# Substitutions at a nanobody's interface with ParE

The target is ParE, a plasmid stabilization system protein from Prosthecobacter, and the sequence used may represent a single domain.

Target sequence: MGKKIIIIPEAQVDLEEIAEFYEEQELGLGAEVYEFLETHIDALLITGGLHPIHHRMHRLVVLGRFPYFTVHYRLINDGIVVLMVLDQRRDPLYNLQKLRRII

Starting nanobody (VHH): QVQLQESGGGLVQPGGSLRLSCAASGLSISGKVMSWYRQAPGKERELVATTVADNTNTQYADSVKGRFTISRDNAKNTVSLQMNSLKPEDTAVYYCNLLSSKGFIRTHYWGQGTQVTVSS

Structure prediction before any mutation:
């Protein structure tokens, strides 16, 4: 059996907040960004561990259609734990405060 | 049923080029994670390249960076690996992989592989 991905509740909230923001701009866009981000997270089953470490987490910079997000994760014995998803367009202080969730 | 079929392998001299292709059927590759792996005799299968969703999100093994290019054509349901400046250490069976996520189930699909041999 291969690796698995765990998205902690706080990171799931991050994803839902992003989806809500895009849905308010255009009907259906929330689902599109959510699926886009989910695909990049699922790719960590293959690429996990290859991204540079920032703030004691690996950081995946998401490019392409919605190039505003970073996914922060750690390796565990049998997989990947996604700890947060940041929007790089947000106030840097807001993003720094989210990073403090990780001890 | 999902099937992946690799093609384009063969014998090539060092410094040469090959282009591998992977045709998918039974499932659209659009929005999926597509990868190439390789396995040399006596070694573990290793990741070569990955493309996520489109051609801008790619990852390469250090040993092939600058020489190999992964690309996908979602309309033709194919993924390709352009291999330039080939070296004897690139000799391996190359496998196409599709990662599909549906609900909470993540499934890997594999092709049968295509042999690449780099030798004088």
């Amino acid at each position: 059996m291969g690796k698995k991905i765990i998205i902690i509740p706080e990171a799931q909230v991050d994803l839902e907040e992003i989806a809500e923001f895009y849905e308010e701009q255009e009907l259906g866009l929330g689902a599109e960004v959510y699926e886009f981000l989910e695909t990049h997270i699922d790719a960590l089953l293959i690429t996990g561990g290859l991204h540079p470490i920032h703030h004691r987490m690996h950081r995946l910079v998401v490019l392409g259609r919605f190039p505003y997000f970073t996914v922060h994760y750690r390796l565990i014995n049998d997989g990947i734990v996604v700890l947060m998803v940041l929007d790089q367009r947000r106030d840097p202080l807001y993003n720094l405060q989210k990073l403090r969730r990780i001890i | 049923q999902v099937q992946l079929q690799e093609s384009g392998g063969g014998l090539v001299q060092p410094g040469g080029s090959l282009r591998l292709s992977c045709a998918a059927s039974g499932l659209s590759i659009s929005g999926k994670v597509m990868s190439w792996y390789r396995q040399a005799p006596g070694k573990e299968r290793e990741l070569v390249a990955t493309t996520v969703a489109d051609n801008t999100n790619t990852q390469y093994a250090d040993s092939v960076k600058g020489r190999f290019t992964i690309s996908r054509d979602n309309a033709k349901n194919t993924v390709s690996l352009q291999m330039n400046s080939l070296k004897p250490e690139d000799t391996a069976v190359y496998y196409c992989n599709l990662l599909s996520s549906k609900g909470f189930i993540r499934t890997h699909y594999w092709g049968q592989g295509t042999q690449v041999t780099v030798s004088s």

The site on ParE is largely helical. It combines acidic residues (Glu35, Glu38, Asp42) with a packing surface (Phe36, Thr39, His40, Ala43, Ile46, Thr47), bordered by loops carrying Leu50, Leu63 and Arg65. The nanobody approaches mainly through its binding loops, CDR1, CDR2 and CDR3. Numbering runs sequentially along each chain and follows no antibody convention.

However plausible, the structures and binding effects described here are computed, not measured. Each mutant carries substitutions in the nanobody and is compared with the reference, the best design up to that point.

## S101Y

Ser101 in CDR3 hydrogen-bonds to target Asp42. With tyrosine here, predicted affinity is much lower, and the starting design remains the reference. No reliable complex emerges, so the cause is uncertain, but a rigid ring may not fit where the small serine sits.

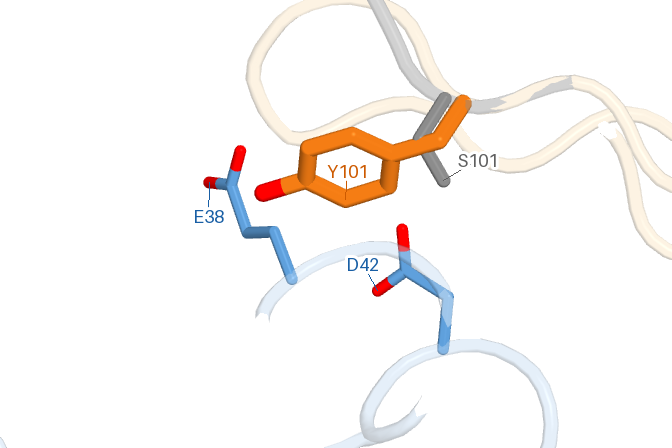
S101Y near target Glu38 and Asp42, with the old side chain gray, the new one orange and target residues blue. These views use one predicted model apiece and draw its polar contacts as dashes; only those that persist from model to model count as bonds in the text.

## A53Y and F104Y

Ala53 in CDR2 only grazes target His40, and Phe104 in CDR3 has no lasting target contact. The mutant outperforms the start in silico and becomes the reference. Tyr53 lies against target Phe36 and Thr39, while Tyr104 remains unengaged. A ring reaching surface that alanine leaves uncovered probably explains the gain, although the substitutions are not tested separately.

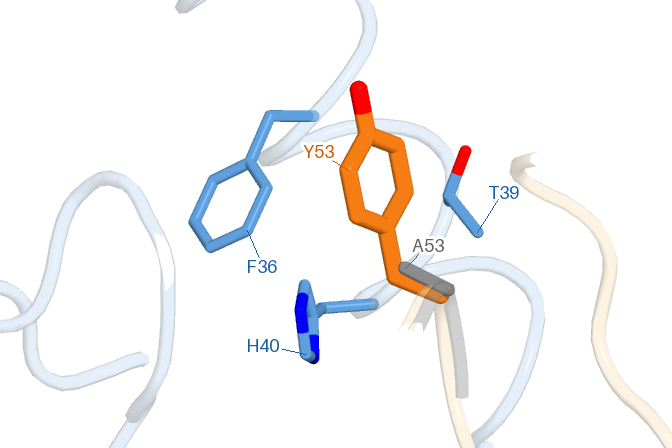
A53Y with target Phe36, Thr39 and His40.

## D54N

Asp54 in CDR2 lightly brushes target Gly64 and Arg65. Its replacement by asparagine is predicted to be severely damaging and is discarded. The mutant cannot be placed with confidence. Because the side chains are similar in size, lost attraction to the target's positive Arg65 is a reasonable inference.

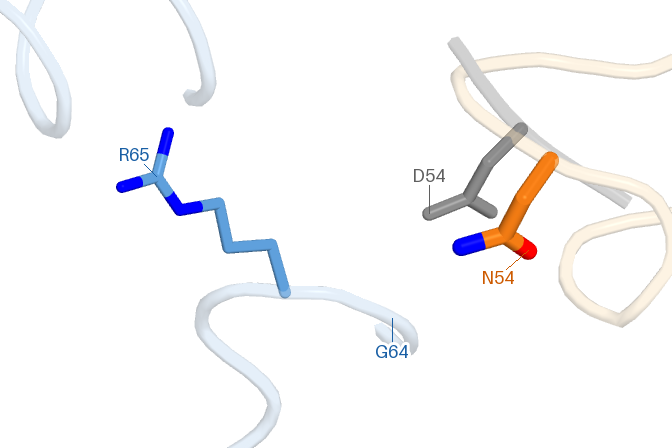
D54N overlaid on the reference pose, beside target Gly64 and Arg65.

## Y53F and S101T

Tyr53 rests on target Phe36 and Thr39, and Ser101 hydrogen-bonds to target Asp42. The mutant is a poorer predicted binder, so the reference stands. Phe53 keeps the ring's partners, and Thr101 keeps the hydrogen bond while adding packing against the same aspartate. These contacts do not explain the decline.

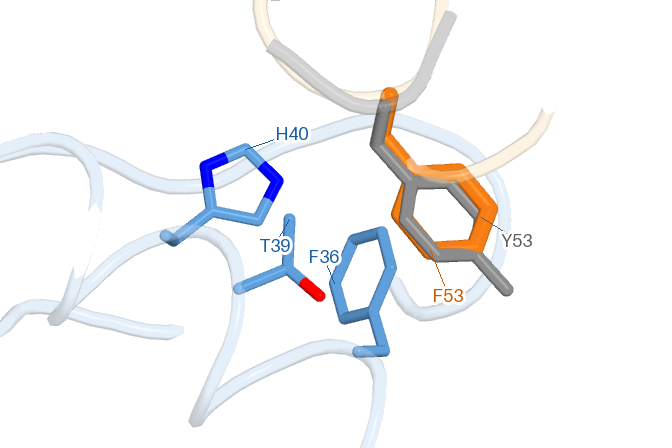
Y53F with target Phe36, Thr39 and His40.

## G31R

Gly31 in CDR1 makes only marginal contact with target Thr39. Arginine is favored by the calculation and joins the reference. Arg31 forms a salt bridge with target Glu35, suggesting that a long, positive side chain exploits an acidic group beyond glycine's reach.

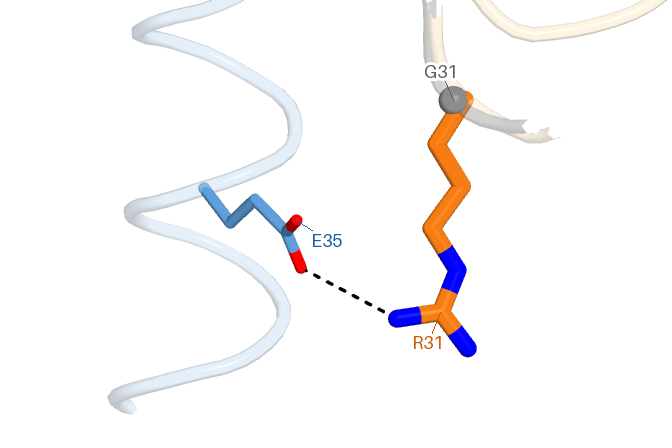
G31R beside target Glu35.

## N57D and N97E

Asn57 in CDR2 nestles against target His40 and Leu63, hydrogen-bonding to the histidine and the leucine's backbone. Asn97 in CDR3 skims target Ile46. Predicted affinity is lower with the acidic pair, and neither is kept.

Asp57 loses the histidine hydrogen bond, while Glu97 remains peripheral. Binder Thr56, Gln59 and His108 also lose their packing against target Gly64, Leu50 and Ile46, respectively. Either new charge might unsettle the fit on this acidic site.

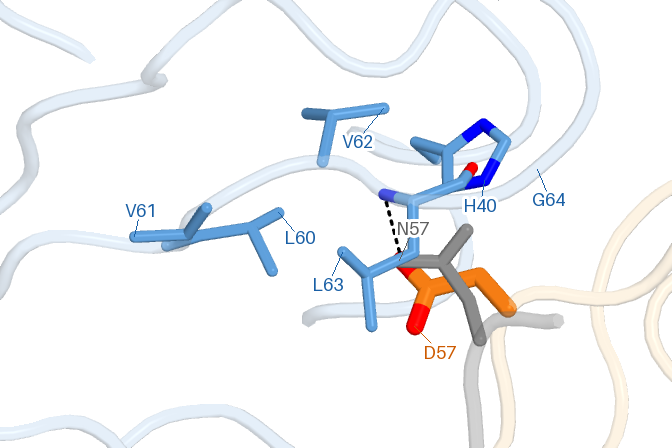
N57D with target His40 and the segment from Leu60 to Gly64.

## Y53I and H108F

In the current reference, Tyr53 covers target Phe36, Thr39 and His40, and His108 in CDR3 meets target Ile46. Predicted affinity is essentially unchanged, and the reference is retained. Ile53 gives up target His40 and binder Thr56 leaves target Gly64, but Phe108 adds target Leu45. The losses and the gain may cancel.

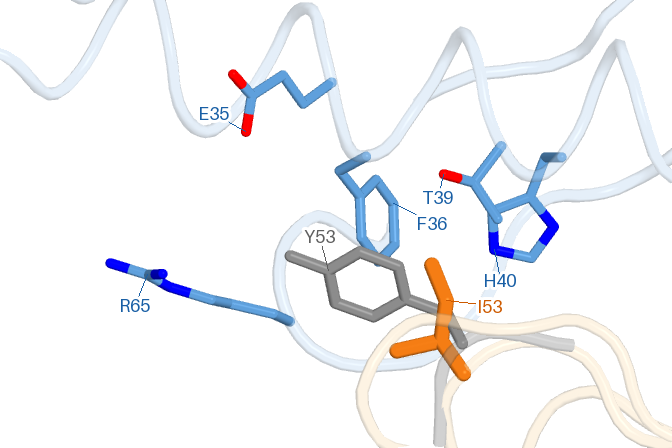
Y53I among target Glu35, Phe36, Thr39, His40 and Arg65.

## Y53F, Q59F and S101P

Tyr53 sits on target Phe36, Thr39 and His40, Gln59 in CDR2 on target Thr47 and Leu50, and Ser101 bonds to target Asp42. The calculation strongly disfavors this mutant, which is dropped. Both phenylalanines preserve their predecessors' partners, whereas Pro101 makes no stable contact. Proline removes the hydroxyl and constrains the backbone, making it the likeliest cause, though not an isolated one.

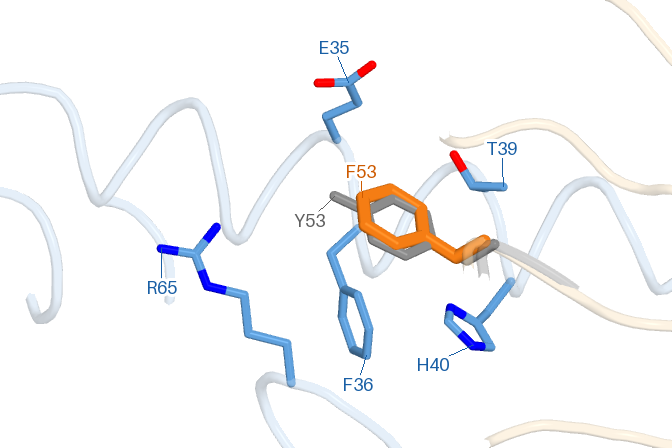
Y53F among target Glu35, Phe36, Thr39, His40 and Arg65.

## V33L and N57P

Val33 in CDR1 abuts target Ala43, and Asn57 hydrogen-bonds to target His40 and the Leu63 backbone. This mutant underperforms badly in silico and is set aside. Its binding geometry is unresolved. Leucine may crowd a close fit, and proline cannot reproduce asparagine's hydrogen bonding, so either could be responsible.

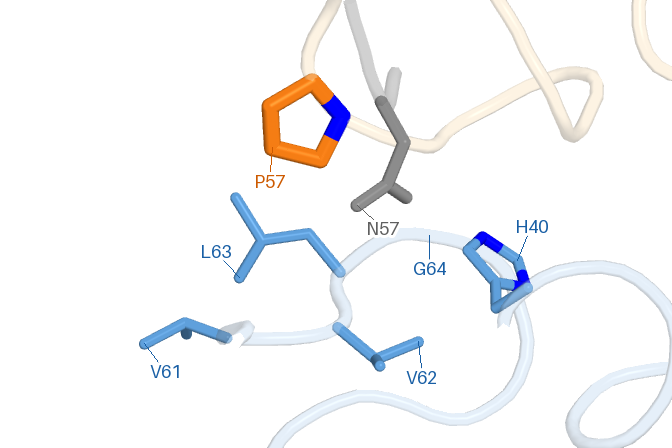
N57P overlaid on the reference pose, with target His40 and Val61 through Gly64.

## R31D and N97Y

Arg31 pairs with target Glu35, while Asn97 scarcely reaches target Ile46. The result is a far poorer predicted binder, and the reference holds. No dependable arrangement is found. Aspartate would plausibly repel the glutamate that arginine attracts, although the bulk of Tyr97 may also contribute.

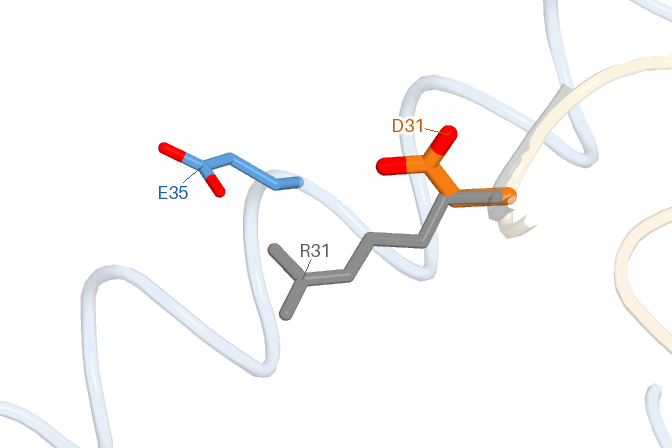
R31D beside target Glu35.

## N55D, T56A and S101K

In CDR2, Asn55 has no persistent target partner and Thr56 leans on target Gly64. In CDR3, Ser101 hydrogen-bonds to target Asp42. Together the substitutions are predicted to be advantageous, and all enter the reference.

Asp55 stays unengaged, Ala56 contacts target Leu63, and Lys101 lies along target Glu38 and forms a salt bridge with it. That charge pair is an attractive explanation, though its share cannot be separated. Unlike the tyrosine tried earlier, flexible lysine may bend to fit the available space.

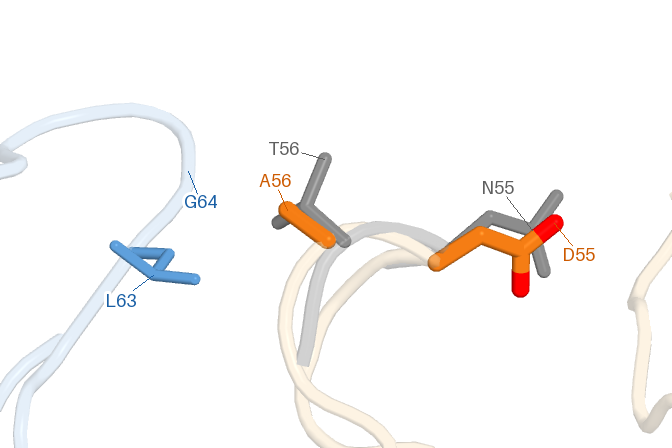
T56A and N55D near target Leu63 and Gly64.

## R106T

Arg106 in CDR3 touches target Ile5 and forms a salt bridge with target Asp42. Threonine is predicted to be tolerated, but brings no clear gain and is not adopted. Thr106 merely brushes target Leu45, while binder Lys101 gains a salt bridge with the vacated aspartate, which may compensate.

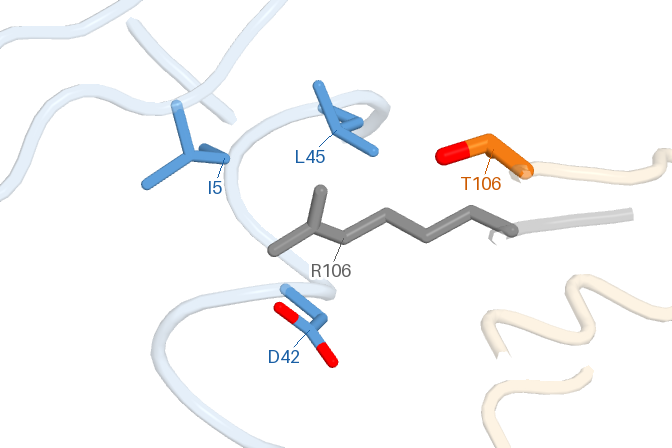
R106T with target Ile5, Asp42 and Leu45.

## V52Y

Val52 in CDR2 fits among target Thr39, His40 and Ala43. Tyrosine gives sharply lower predicted affinity, so valine stays. The calculation yields no convincing complex. A large ring probably cannot occupy this snug position without pushing the helix away.

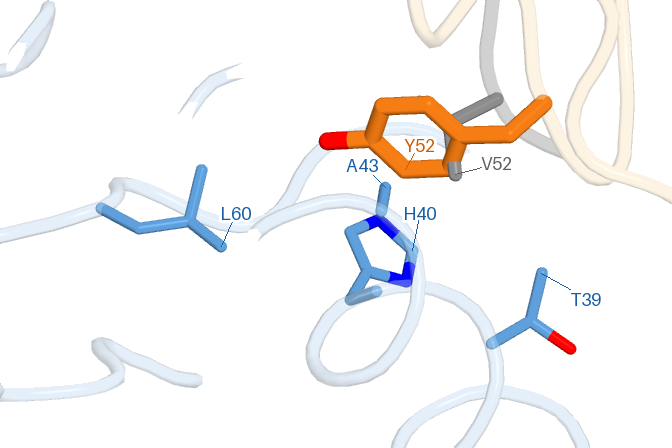
V52Y with target Thr39, His40, Ala43 and Leu60.

## Y53I

Tyr53 spans target Phe36, Thr39 and His40. On its own, isoleucine underperforms in silico and is not retained. Target His40 loses both its packing with position 53 and its hydrogen bond with binder Asn57. Binder Arg106 also leaves target Ile5, although Lys101 gains a salt bridge to target Asp42.

The ring appears to support neighboring contacts. H108F may have masked this cost earlier, but the reference then was different.

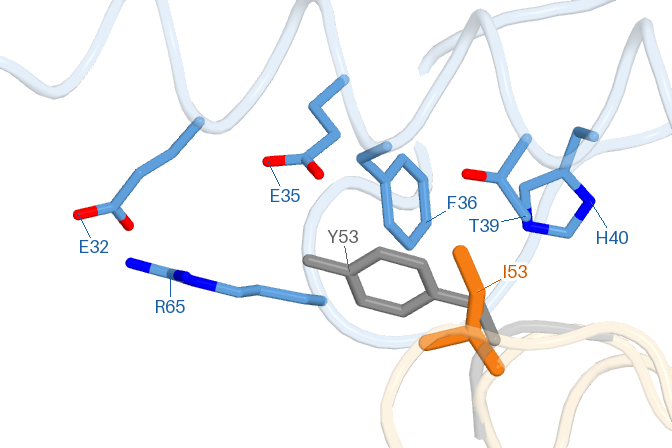
Y53I amid target residues including Phe36, Thr39 and His40.

## Y53L

The same Tyr53, lying across target Phe36, Thr39 and His40, now becomes leucine. This mutant is heavily disfavored by the calculation and is discarded. Leu53 misses the histidine, binder Asn57 loses its hydrogen bond to it, and binder Ala56 parts from target Leu63. Hydrophobicity alone seems unable to replace a broad, flat ring.

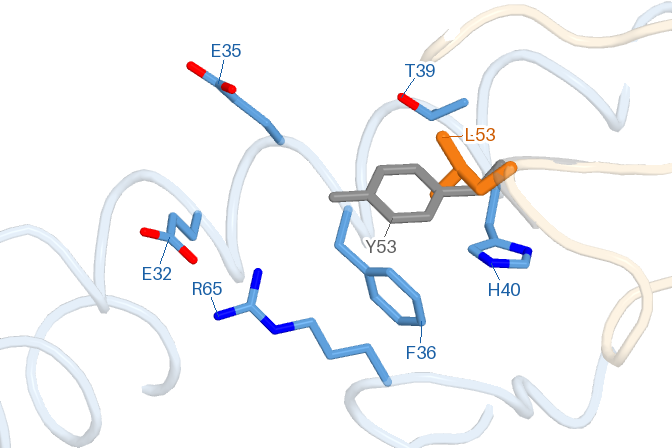
Y53L amid target residues including Phe36, Thr39 and His40.

## V33K and R106S

Val33 contacts target Ala43, and Arg106 engages target Ile5 and Asp42. The pair is predicted to be highly damaging, leaving the reference unchanged. No trustworthy pose results. Since position 106 tolerates threonine, suspicion falls on Lys33, which would put a long, charged side chain into a small nonpolar contact.

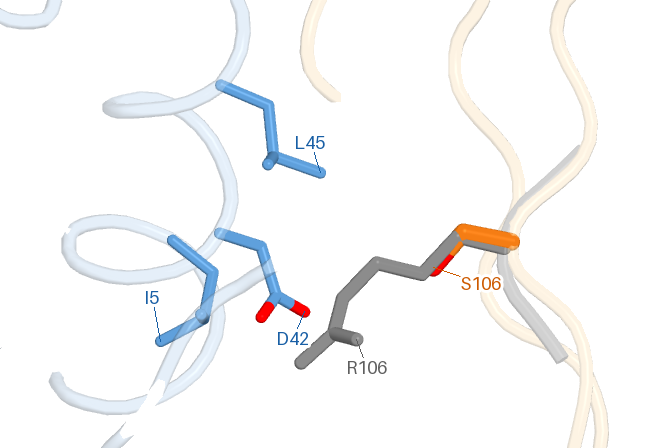
R106S overlaid on the reference pose, with target Ile5, Asp42 and Leu45.

## R31Y, Y53F and D54N

Arg31 bridges to target Glu35, though it also lies near the like charge of target Arg65. Tyr53 covers target Phe36, Thr39 and His40, and Asp54 grazes target Gly64 and Arg65. Predicted affinity is far lower, and nothing is carried forward. The mutant's placement is uncertain. D54N, already very costly alone, may suffice as an explanation, and removing the salt bridge could add to it.

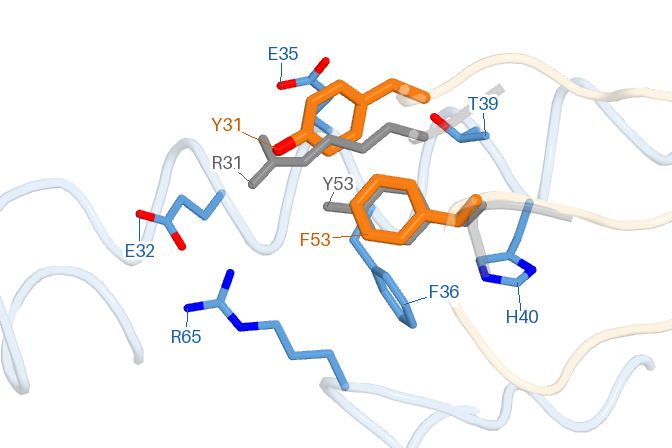
Y53F and R31Y near target residues including Glu35, Phe36, His40 and Arg65.

## R31L and Q59L

Arg31 pairs with target Glu35, and Gln59 rests against target Thr47 and Leu50. The leucine mutant is a much poorer predicted binder and is not kept. Leu31 hardly meets target Glu35 and Thr39, while Leu59 retains its partners and adds target His51. The lost salt bridge probably outweighs any relief of repulsion from target Arg65, although Q59L may carry its own cost.

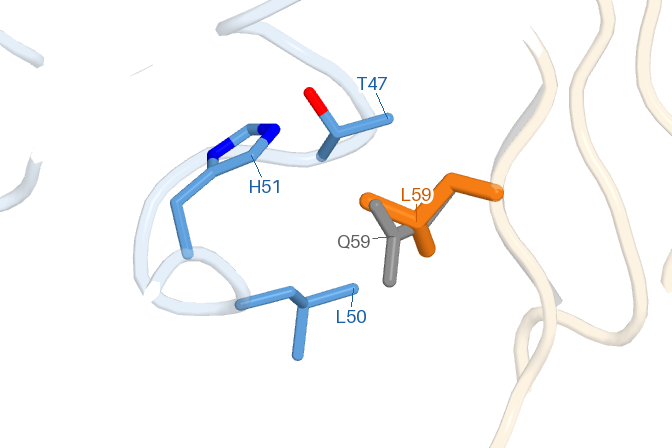
Q59L with target Thr47, Leu50 and His51.

## The resulting design and what ParE asks of a binder

The best design combines G31R, A53Y, N55D, T56A, S101K and F104Y. It is a far better predicted binder than the start, and its interface is modelled with confidence.

Final sequence: QVQLQESGGGLVQPGGSLRLSCAASGLSISRKVMSWYRQAPGKERELVATTVYDDANTQYADSVKGRFTISRDNAKNTVSLQMNSLKPEDTAVYYCNLLSKKGYIRTHYWGQGTQVTVSS

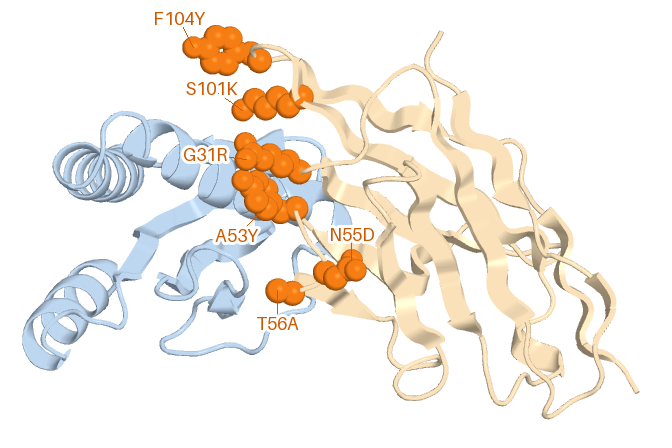
The final complex, with the target pale blue, the binder pale orange and side chains that differ from the start as orange spheres.

The predictions favor compact nonpolar side chains at binder positions 33 and 52, against target Ala43, and tyrosine at 53 across target Phe36, Thr39 and His40. Binder Asn57 supplies hydrogen bonds to target His40 and the Leu63 backbone. Binder Leu47, Leu99 and His108 surround target Ile46, while Thr50 and Gln59 of the binder cover target Thr47.

Around this core, the calculations favor complementary charge: binder Arg31 for target Glu35, Lys101 for target Glu38, and an acidic residue at 54 near target Arg65. Binder Arg106 pairs with target Asp42 but appears replaceable when Lys101 is present.

The predictions argue against bulky rings at binder positions 52 and 101, aliphatic replacements for Tyr53, and neutralizing Asp54. Less directly, the combined mutants caution against removing the positive charge at 31, enlarging Val33, or placing proline at 57 or 101.